The starting design is an antibody Fv that sits against the staphylococcal secretory antigen SsaA, or possibly one domain of it. Nothing here has been tested at the bench: all structures and effects on binding are a model's predictions.

Target: MKFKKLLSRLLLATGIMFAGTFTYQNIEHTHVSHAASYNYYNRGQCTWWAYQRRAQLGKPVSNRWGNAKNWYYNAQRSGYRTGHIPRRYAVMQSTAGYYGHVAVVERVYNNGSILVSEYNYNVPLGYGTRYLSRSAARSYNYIY

Starting design: VH: QVQLVQSGAEVKKPGASVKVSCKASGYTFTFYWIHWVRQAPGQGLEWMGEIFPLVGITNYNEKFKSRVTMTRDTSTSTVYMELSSLRSEDTAVYYCAREGNGQGFDLWGQGTTVTVSS VL: DIQMTQSPSSLSASVGDRVTITCRASQGIDDDLAWYQQKPGKAPKLLIYSASKLQTGVPSRFSGSGSGTDFTFTISSLQPEDIATYYCQQLIYIPLTFGQGTKLEIK

Folding the sequences together gives this model.
Amino acid sequence: MKFKKLLSRLLLATGIMFAGTFTYQNIEHTHVSHAASYNYYNRGQCTWWAYQRRAQLGKPVSNRWGNAKNWYYNAQRSGYRTGHIPRRYAVMQSTAGYYGHVAVVERVYNNGSILVSEYNYNVPLGYGTRYLSRSAARSYNYIY
Amino acid sequence: QVQLVQSGAEVKKPGASVKVSCKASGYTFTFYWIHWVRQAPGQGLEWMGEIFPLVGITNYNEKFKSRVTMTRDTSTSTVYMELSSLRSEDTAVYYCAREGNGQGFDLWGQGTTVTVSS
Amino acid sequence: DIQMTQSPSSLSASVGDRVTITCRASQGIDDDLAWYQQKPGKAPKLLIYSASKLQTGVPSRFSGSGSGTDFTFTISSLQPEDIATYYCQQLIYIPLTFGQGTKLEIK
């Protein structure tokens, strides 16, 4: 499977993305400037929530990063600070599973545990939260 | 018209409880953490705790944890702070505040004066 | 808990003066620091967030700098309406904590 084909398929498999499937596969660089403020990720998907939450927090991410699995790489290419230490309101990104997953860090506690908000993890196509231990949190990628 | 509007002043006796309301309007209520901060007469600001209205998750300052309860009603876009076992030291102005840009409280209620006296 | 220590506790200055207030955290807080202005009888108002970013609608004479443990708030040219108490706040670790405040008066 080619990386480009894998990169685009998160949007199809993680949540029936009607707008994402035709806009994300090969036009990302030419389509972006006019639609930068619009959430092209499908509602109910983890990518939709992370985009929406970051925009609300005044910490926007791209509406064209495709599959969650590739958000860390695409954030680095876009000049974002990235790392492996959780910070408040960072995108927590996992490459686990075929398409990966993203969540938003809502809180970091003194013991290093975190609270995240997310879509489509424990609640199919819906909102949820998780508490993660310090060690679990440190196993993920973060986009600041 | 983005605002937080708090309930009116309260006078209480020691040992009683007070419940202060904070109604949000003009923004998406459920997506912003709401904080409670108090200020005793002539004193500085003291963080009491917070609530995430979407799910009702709370974090309390340990100083108040045994006496404070924060709740919300998403149908009315309102948060509540209840402080029990009141003492004269609890006399203060109580503020609700929204955490907006992720690193600051960008919207504050007008404050609610709570007076605890015998 | 992170203690936030402001200096000075009070300050008198003339209109047009440059005013500087410092805030020290008892441990590293990166740039997760805000500055507030509070006038008597009013709620606090956010001026600076993320240590150095100006809140929308706040005059450019206000600025902030620093990271880690040492932070500075500056009014480049003091105006009469800047009479207030100023607070710093860390927002990285629960419990969130404020500095004790700096009362600014006009000579």

H: and L: mark the binder's heavy and light chains, numbered sequentially rather than by an antibody scheme. Residues without a prefix are the target's.

Heavy CDR1 lies against a target helix at Trp49, Arg53 and Gln56, while heavy CDR2 covers strand residues including Tyr109, Leu115 and Tyr127. H:Glu50 and H:Glu99 form salt bridges with Arg107, and H:Glu99 also pairs with Arg88. The light chain meets the loop residues Arg87, Arg88 and Asn110. Each step makes one or two swaps in the current lead, the best design so far.

Q: The backbone of L:Leu91, in CDR3, hydrogen-bonds to Arg88. What is tyrosine in its place likely to do to binding?

A: Likely diminish it greatly. The model finds no reliable placement for the binder. A backbone bond needs no particular side chain, but the larger ring may disturb the loop that presents it.

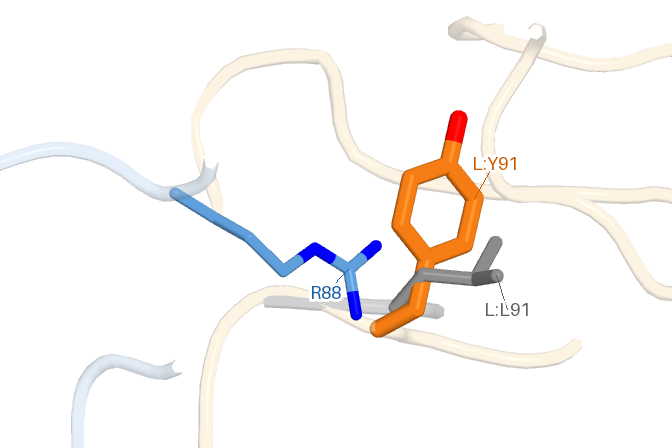
Tyrosine in place of L:Leu91 beside Arg88, with the old side chain gray, the new one orange and the target blue. Each close-up shows one of several predicted models, with close polar atoms joined by dashes; the text follows the consensus of the predictions, so the two can differ.

Q: H:Asn101, in CDR3, only grazes Leu57. With threonine in its place, is the binder predicted to attach better?

A: No, less well. Threonine rests on Leu57, H:Phe52 gains contact with Arg53, and H:Phe31 trades Trp49 for Phe18. The branched side chain may nudge the binder into a poorer fit.

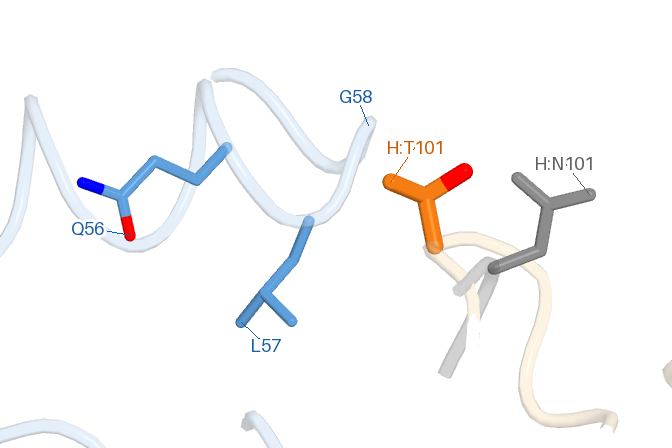
Threonine in place of H:Asn101, with Gln56, Leu57 and Gly58.

Q: H:Asn59, in CDR2, lies against Tyr109 and hydrogen-bonds to it. Would tryptophan in its place hurt how the binder sticks?

A: Yes, it is predicted to hurt badly, leaving the pose uncertain. The bulky ring probably cannot reproduce the small amide's close polar fit.

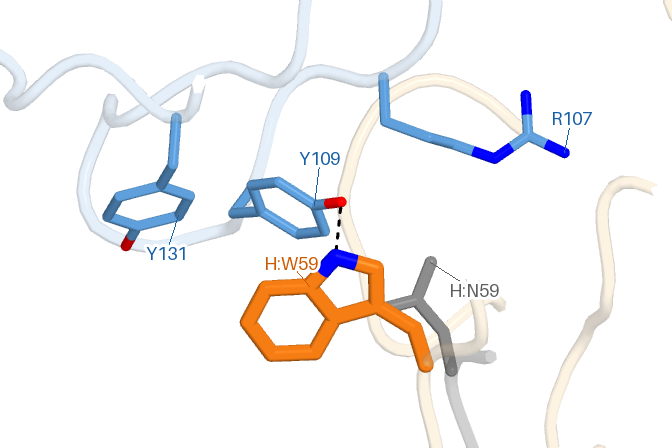
Tryptophan in place of H:Asn59, with Arg107, Tyr109 and Tyr131.

Q: H:Gly102, in CDR3, just brushes Tyr89. What should arginine in its place do to binding?

A: Likely weaken it sharply. No dependable pose emerges. A long, positive side chain may be unwelcome so near Arg88.

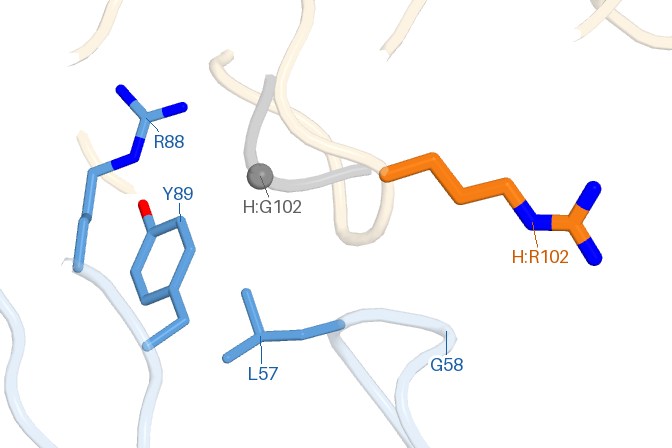
Arginine in place of H:Gly102, with Leu57, Gly58, Arg88 and Tyr89.

Q: L:Asp30, in CDR1, touches Arg87 and forms a salt bridge with it. Does arginine in its place make the binder attach better?

A: No, it is expected to attach far less well, and the model cannot settle on a pose. Reversing the charge presumably turns attraction into repulsion.

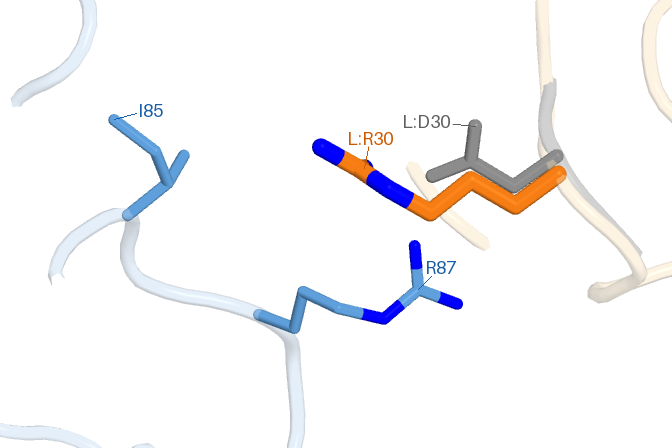
Arginine in place of L:Asp30, with Ile85 and Arg87.

Q: Would aspartate in place of L:Leu91, whose backbone bonds to Arg88, hurt binding?

A: Yes, the predicted harm is large, with no trustworthy pose. An acid near an arginine sounds attractive, but leucine's nonpolar side chain may be needed to keep this loop in shape.

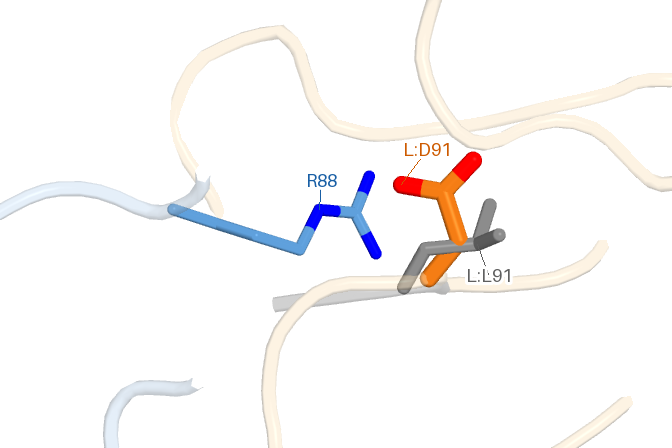
Aspartate in place of L:Leu91, with Arg88.

Q: H:Val55, in CDR2, rests on Tyr127. What is threonine in its place likely to do?

A: Likely cut binding severely, and the binder's position becomes unclear. The two residues have nearly the same shape, so the probable cost is a hydroxyl where a methyl suited the aromatic ring.

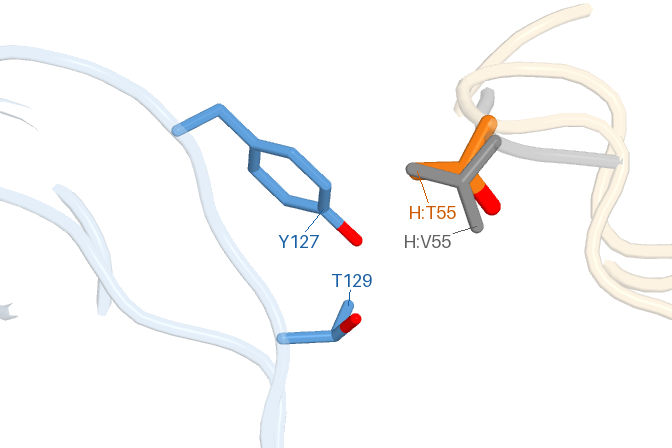
Threonine in place of H:Val55, with Tyr127 and Thr129.

Q: With glycine in place of H:Asn101, which scarcely reaches Leu57, does the binder attach better?

A: Yes, it is predicted to, and this becomes the current lead. Glycine only skims Leu57, Lys59 and Tyr89, so contacts hardly explain the gain. Given the threonine result, the loop may prefer room and flexibility here.

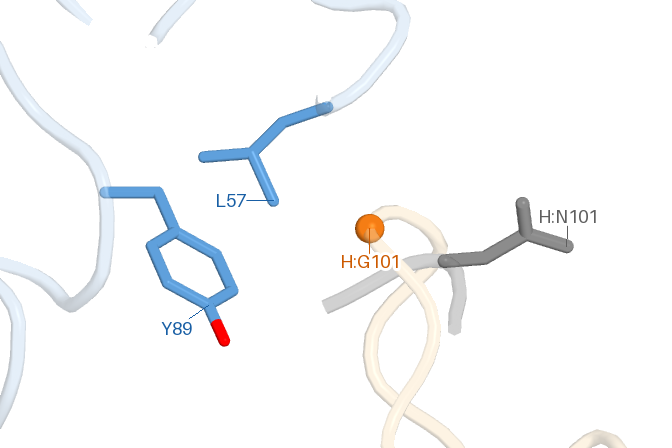
Glycine in place of H:Asn101, with Leu57 and Tyr89.

Q: H:Asn59 bonds to Tyr109, and H:Gly101 skims Leu57, Lys59 and Tyr89. Would histidine in place of the first and glutamate in place of the second hurt?

A: Yes, the model expects a large loss and offers no convincing pose. Either swap could be responsible: one removes the amide at Tyr109, and the other refills the space that glycine opened.

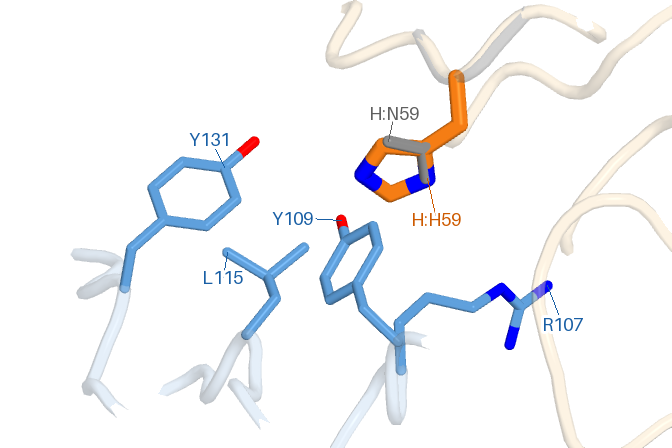
Histidine in place of H:Asn59, with Arg107, Tyr109, Leu115 and Tyr131.

Q: In the current lead, L:Ile94 of CDR3 lies against Arg107 and Tyr109, and its backbone hydrogen-bonds to those of Val108 and Asn110. What is valine in its place likely to do?

A: Likely enhance binding greatly, and the swap is kept. Valine makes the same contacts, so they do not account for the gain. Being one carbon smaller may let the backbones pair more comfortably.

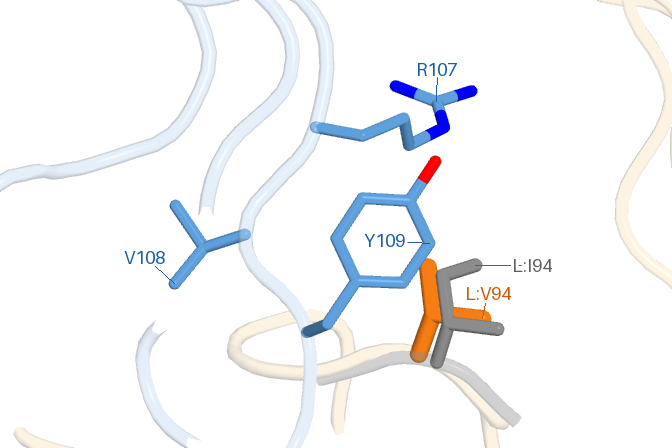
Valine in place of L:Ile94, with Arg107, Val108 and Tyr109.

Q: With threonine in place of L:Asp30, the salt-bridge partner of Arg87, does the binder attach better?

A: No, the prediction is weaker attachment. Threonine hydrogen-bonds to Arg87, but a neutral hydroxyl seems a poor substitute for an opposite charge.

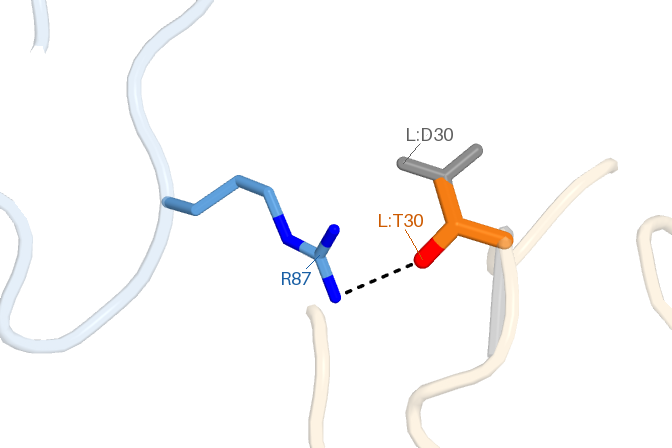
Threonine in place of L:Asp30, with Arg87.

Q: H:Gln103 touches Arg88 and Tyr89, while L:Tyr93 lies along Val108, Tyr109 and Asn110. Would glycine in place of the glutamine and valine in place of the tyrosine hurt?

A: No, the pair should actually help binding, and both join the current lead. Glycine barely reaches Arg88, and valine keeps all three of tyrosine's partners. Less bulk may ease the fit of the CDR3 loops, though neither swap can be credited alone.

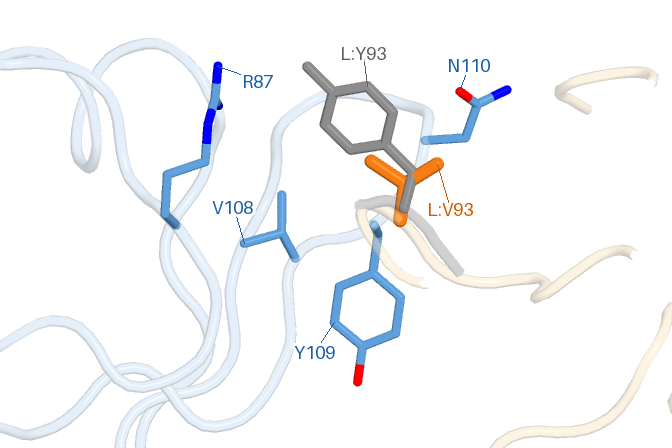
Valine in place of L:Tyr93, with Arg87, Val108, Tyr109 and Asn110.

Q: H:Trp33 hydrogen-bonds to Glu106 and lies against it, Arg107 and Leu115. H:Glu50 forms a salt bridge with Arg107. What should tyrosine in place of H:Trp33 and tryptophan in place of H:Glu50 do?

A: Likely diminish binding. Tyrosine keeps the bond to Glu106 and both rings touch Arg107, but the salt bridge and the Leu115 contact go. H:Phe52 also loses Glu106, and H:Ile57 loses Leu115 and Thr129. A new hydrogen bond from L:Asp1 to Asn110 apparently cannot compensate, and the blame cannot be divided between the swaps.

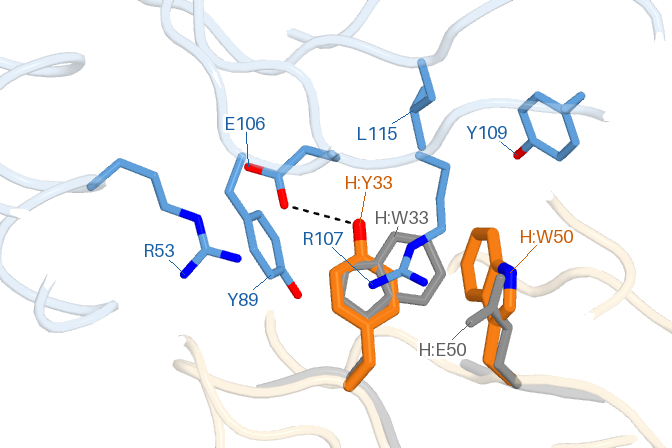
Tyrosine in place of H:Trp33 and tryptophan in place of H:Glu50, with Glu106, Arg107, Leu115 and their neighbours.

Q: With arginine in place of L:Leu91, whose backbone holds Arg88, does the binder attach better?

A: No, it is modelled as attaching less well. The backbone bond survives, but the new positive charge sits close to Arg88 and Arg107, which probably repel it. Like tyrosine and aspartate, arginine also lacks leucine's compact, nonpolar character.

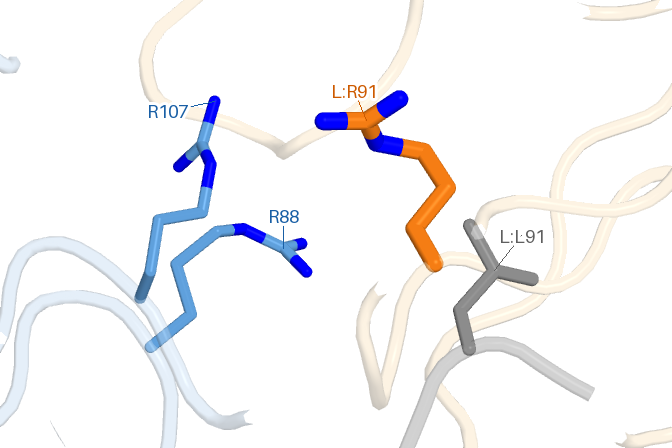
Arginine in place of L:Leu91, with Arg88 and Arg107.

Q: H:Phe52, in CDR2, rests against Arg53 and Glu106. Would tryptophan in its place hurt?

A: No, likely no real effect on binding, so phenylalanine stays. Tryptophan touches the same two residues, suggesting that either ring will serve.

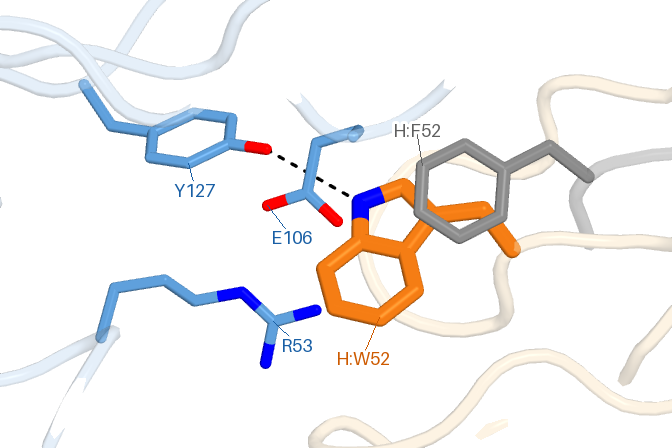
Tryptophan in place of H:Phe52, with Arg53, Glu106 and Tyr127.

Q: H:Gly102 now just grazes Leu57. What is aspartate in its place likely to do to binding?

A: Likely very little, so glycine stays. Aspartate only brushes Lys59 and forms no salt bridge. The earlier trouble with arginine thus probably reflects its charge or length more than a need for glycine.

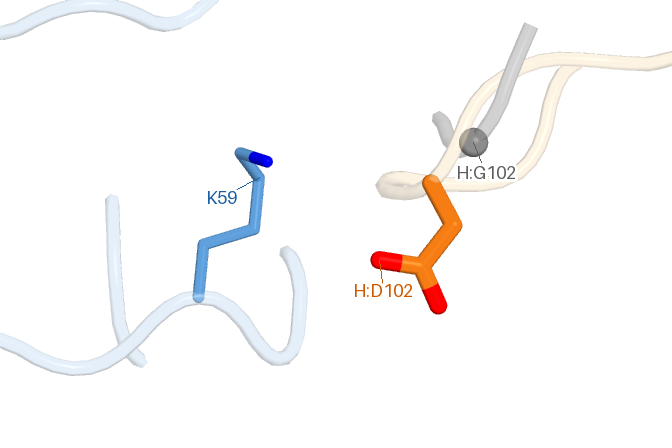
Aspartate in place of H:Gly102, with Lys59.

The best design overall carries H:Gly101, H:Gly103, L:Val93 and L:Val94, each smaller than the residue it replaces. It is predicted to bind far better than the start, and the model is confident of its interface.

Final design: VH: QVQLVQSGAEVKKPGASVKVSCKASGYTFTFYWIHWVRQAPGQGLEWMGEIFPLVGITNYNEKFKSRVTMTRDTSTSTVYMELSSLRSEDTAVYYCAREGGGGGFDLWGQGTTVTVSS VL: DIQMTQSPSSLSASVGDRVTITCRASQGIDDDLAWYQQKPGKAPKLLIYSASKLQTGVPSRFSGSGSGTDFTFTISSLQPEDIATYYCQQLIVVPLTFGQGTKLEIK

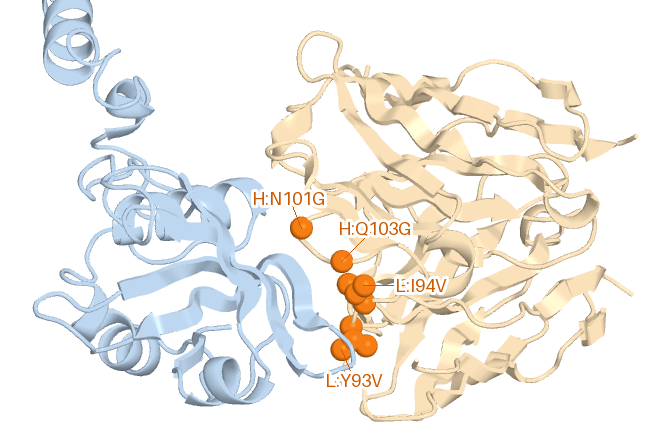
The final complex, with the target pale blue, the binder pale orange and the changed side chains as orange spheres.

Against this target, the predictions favor acids facing the arginines: L:Asp30 at Arg87, L:Asp32 at Arg88, H:Glu50 at Arg107, and H:Glu99 at both Arg88 and Arg107. They also favor H:Trp33 across Glu106, Arg107 and Leu115, an aromatic ring at H:52, nonpolar valine at H:55 against Tyr127, and asparagine at H:59 bonding to Tyr109. Light CDR3 does best with leucine at L:91 and a compact valine at L:94, where the backbone pairs with Val108 and Asn110. Heavy CDR3 prefers glycine at H:101, while H:Gly103 and L:Val93 are supported only as a pair.

The predictions argue against positive charge near the target's arginines, giving up salt bridges, a large ring at H:59 or L:91, and polar replacements for H:Val55 or L:Leu91.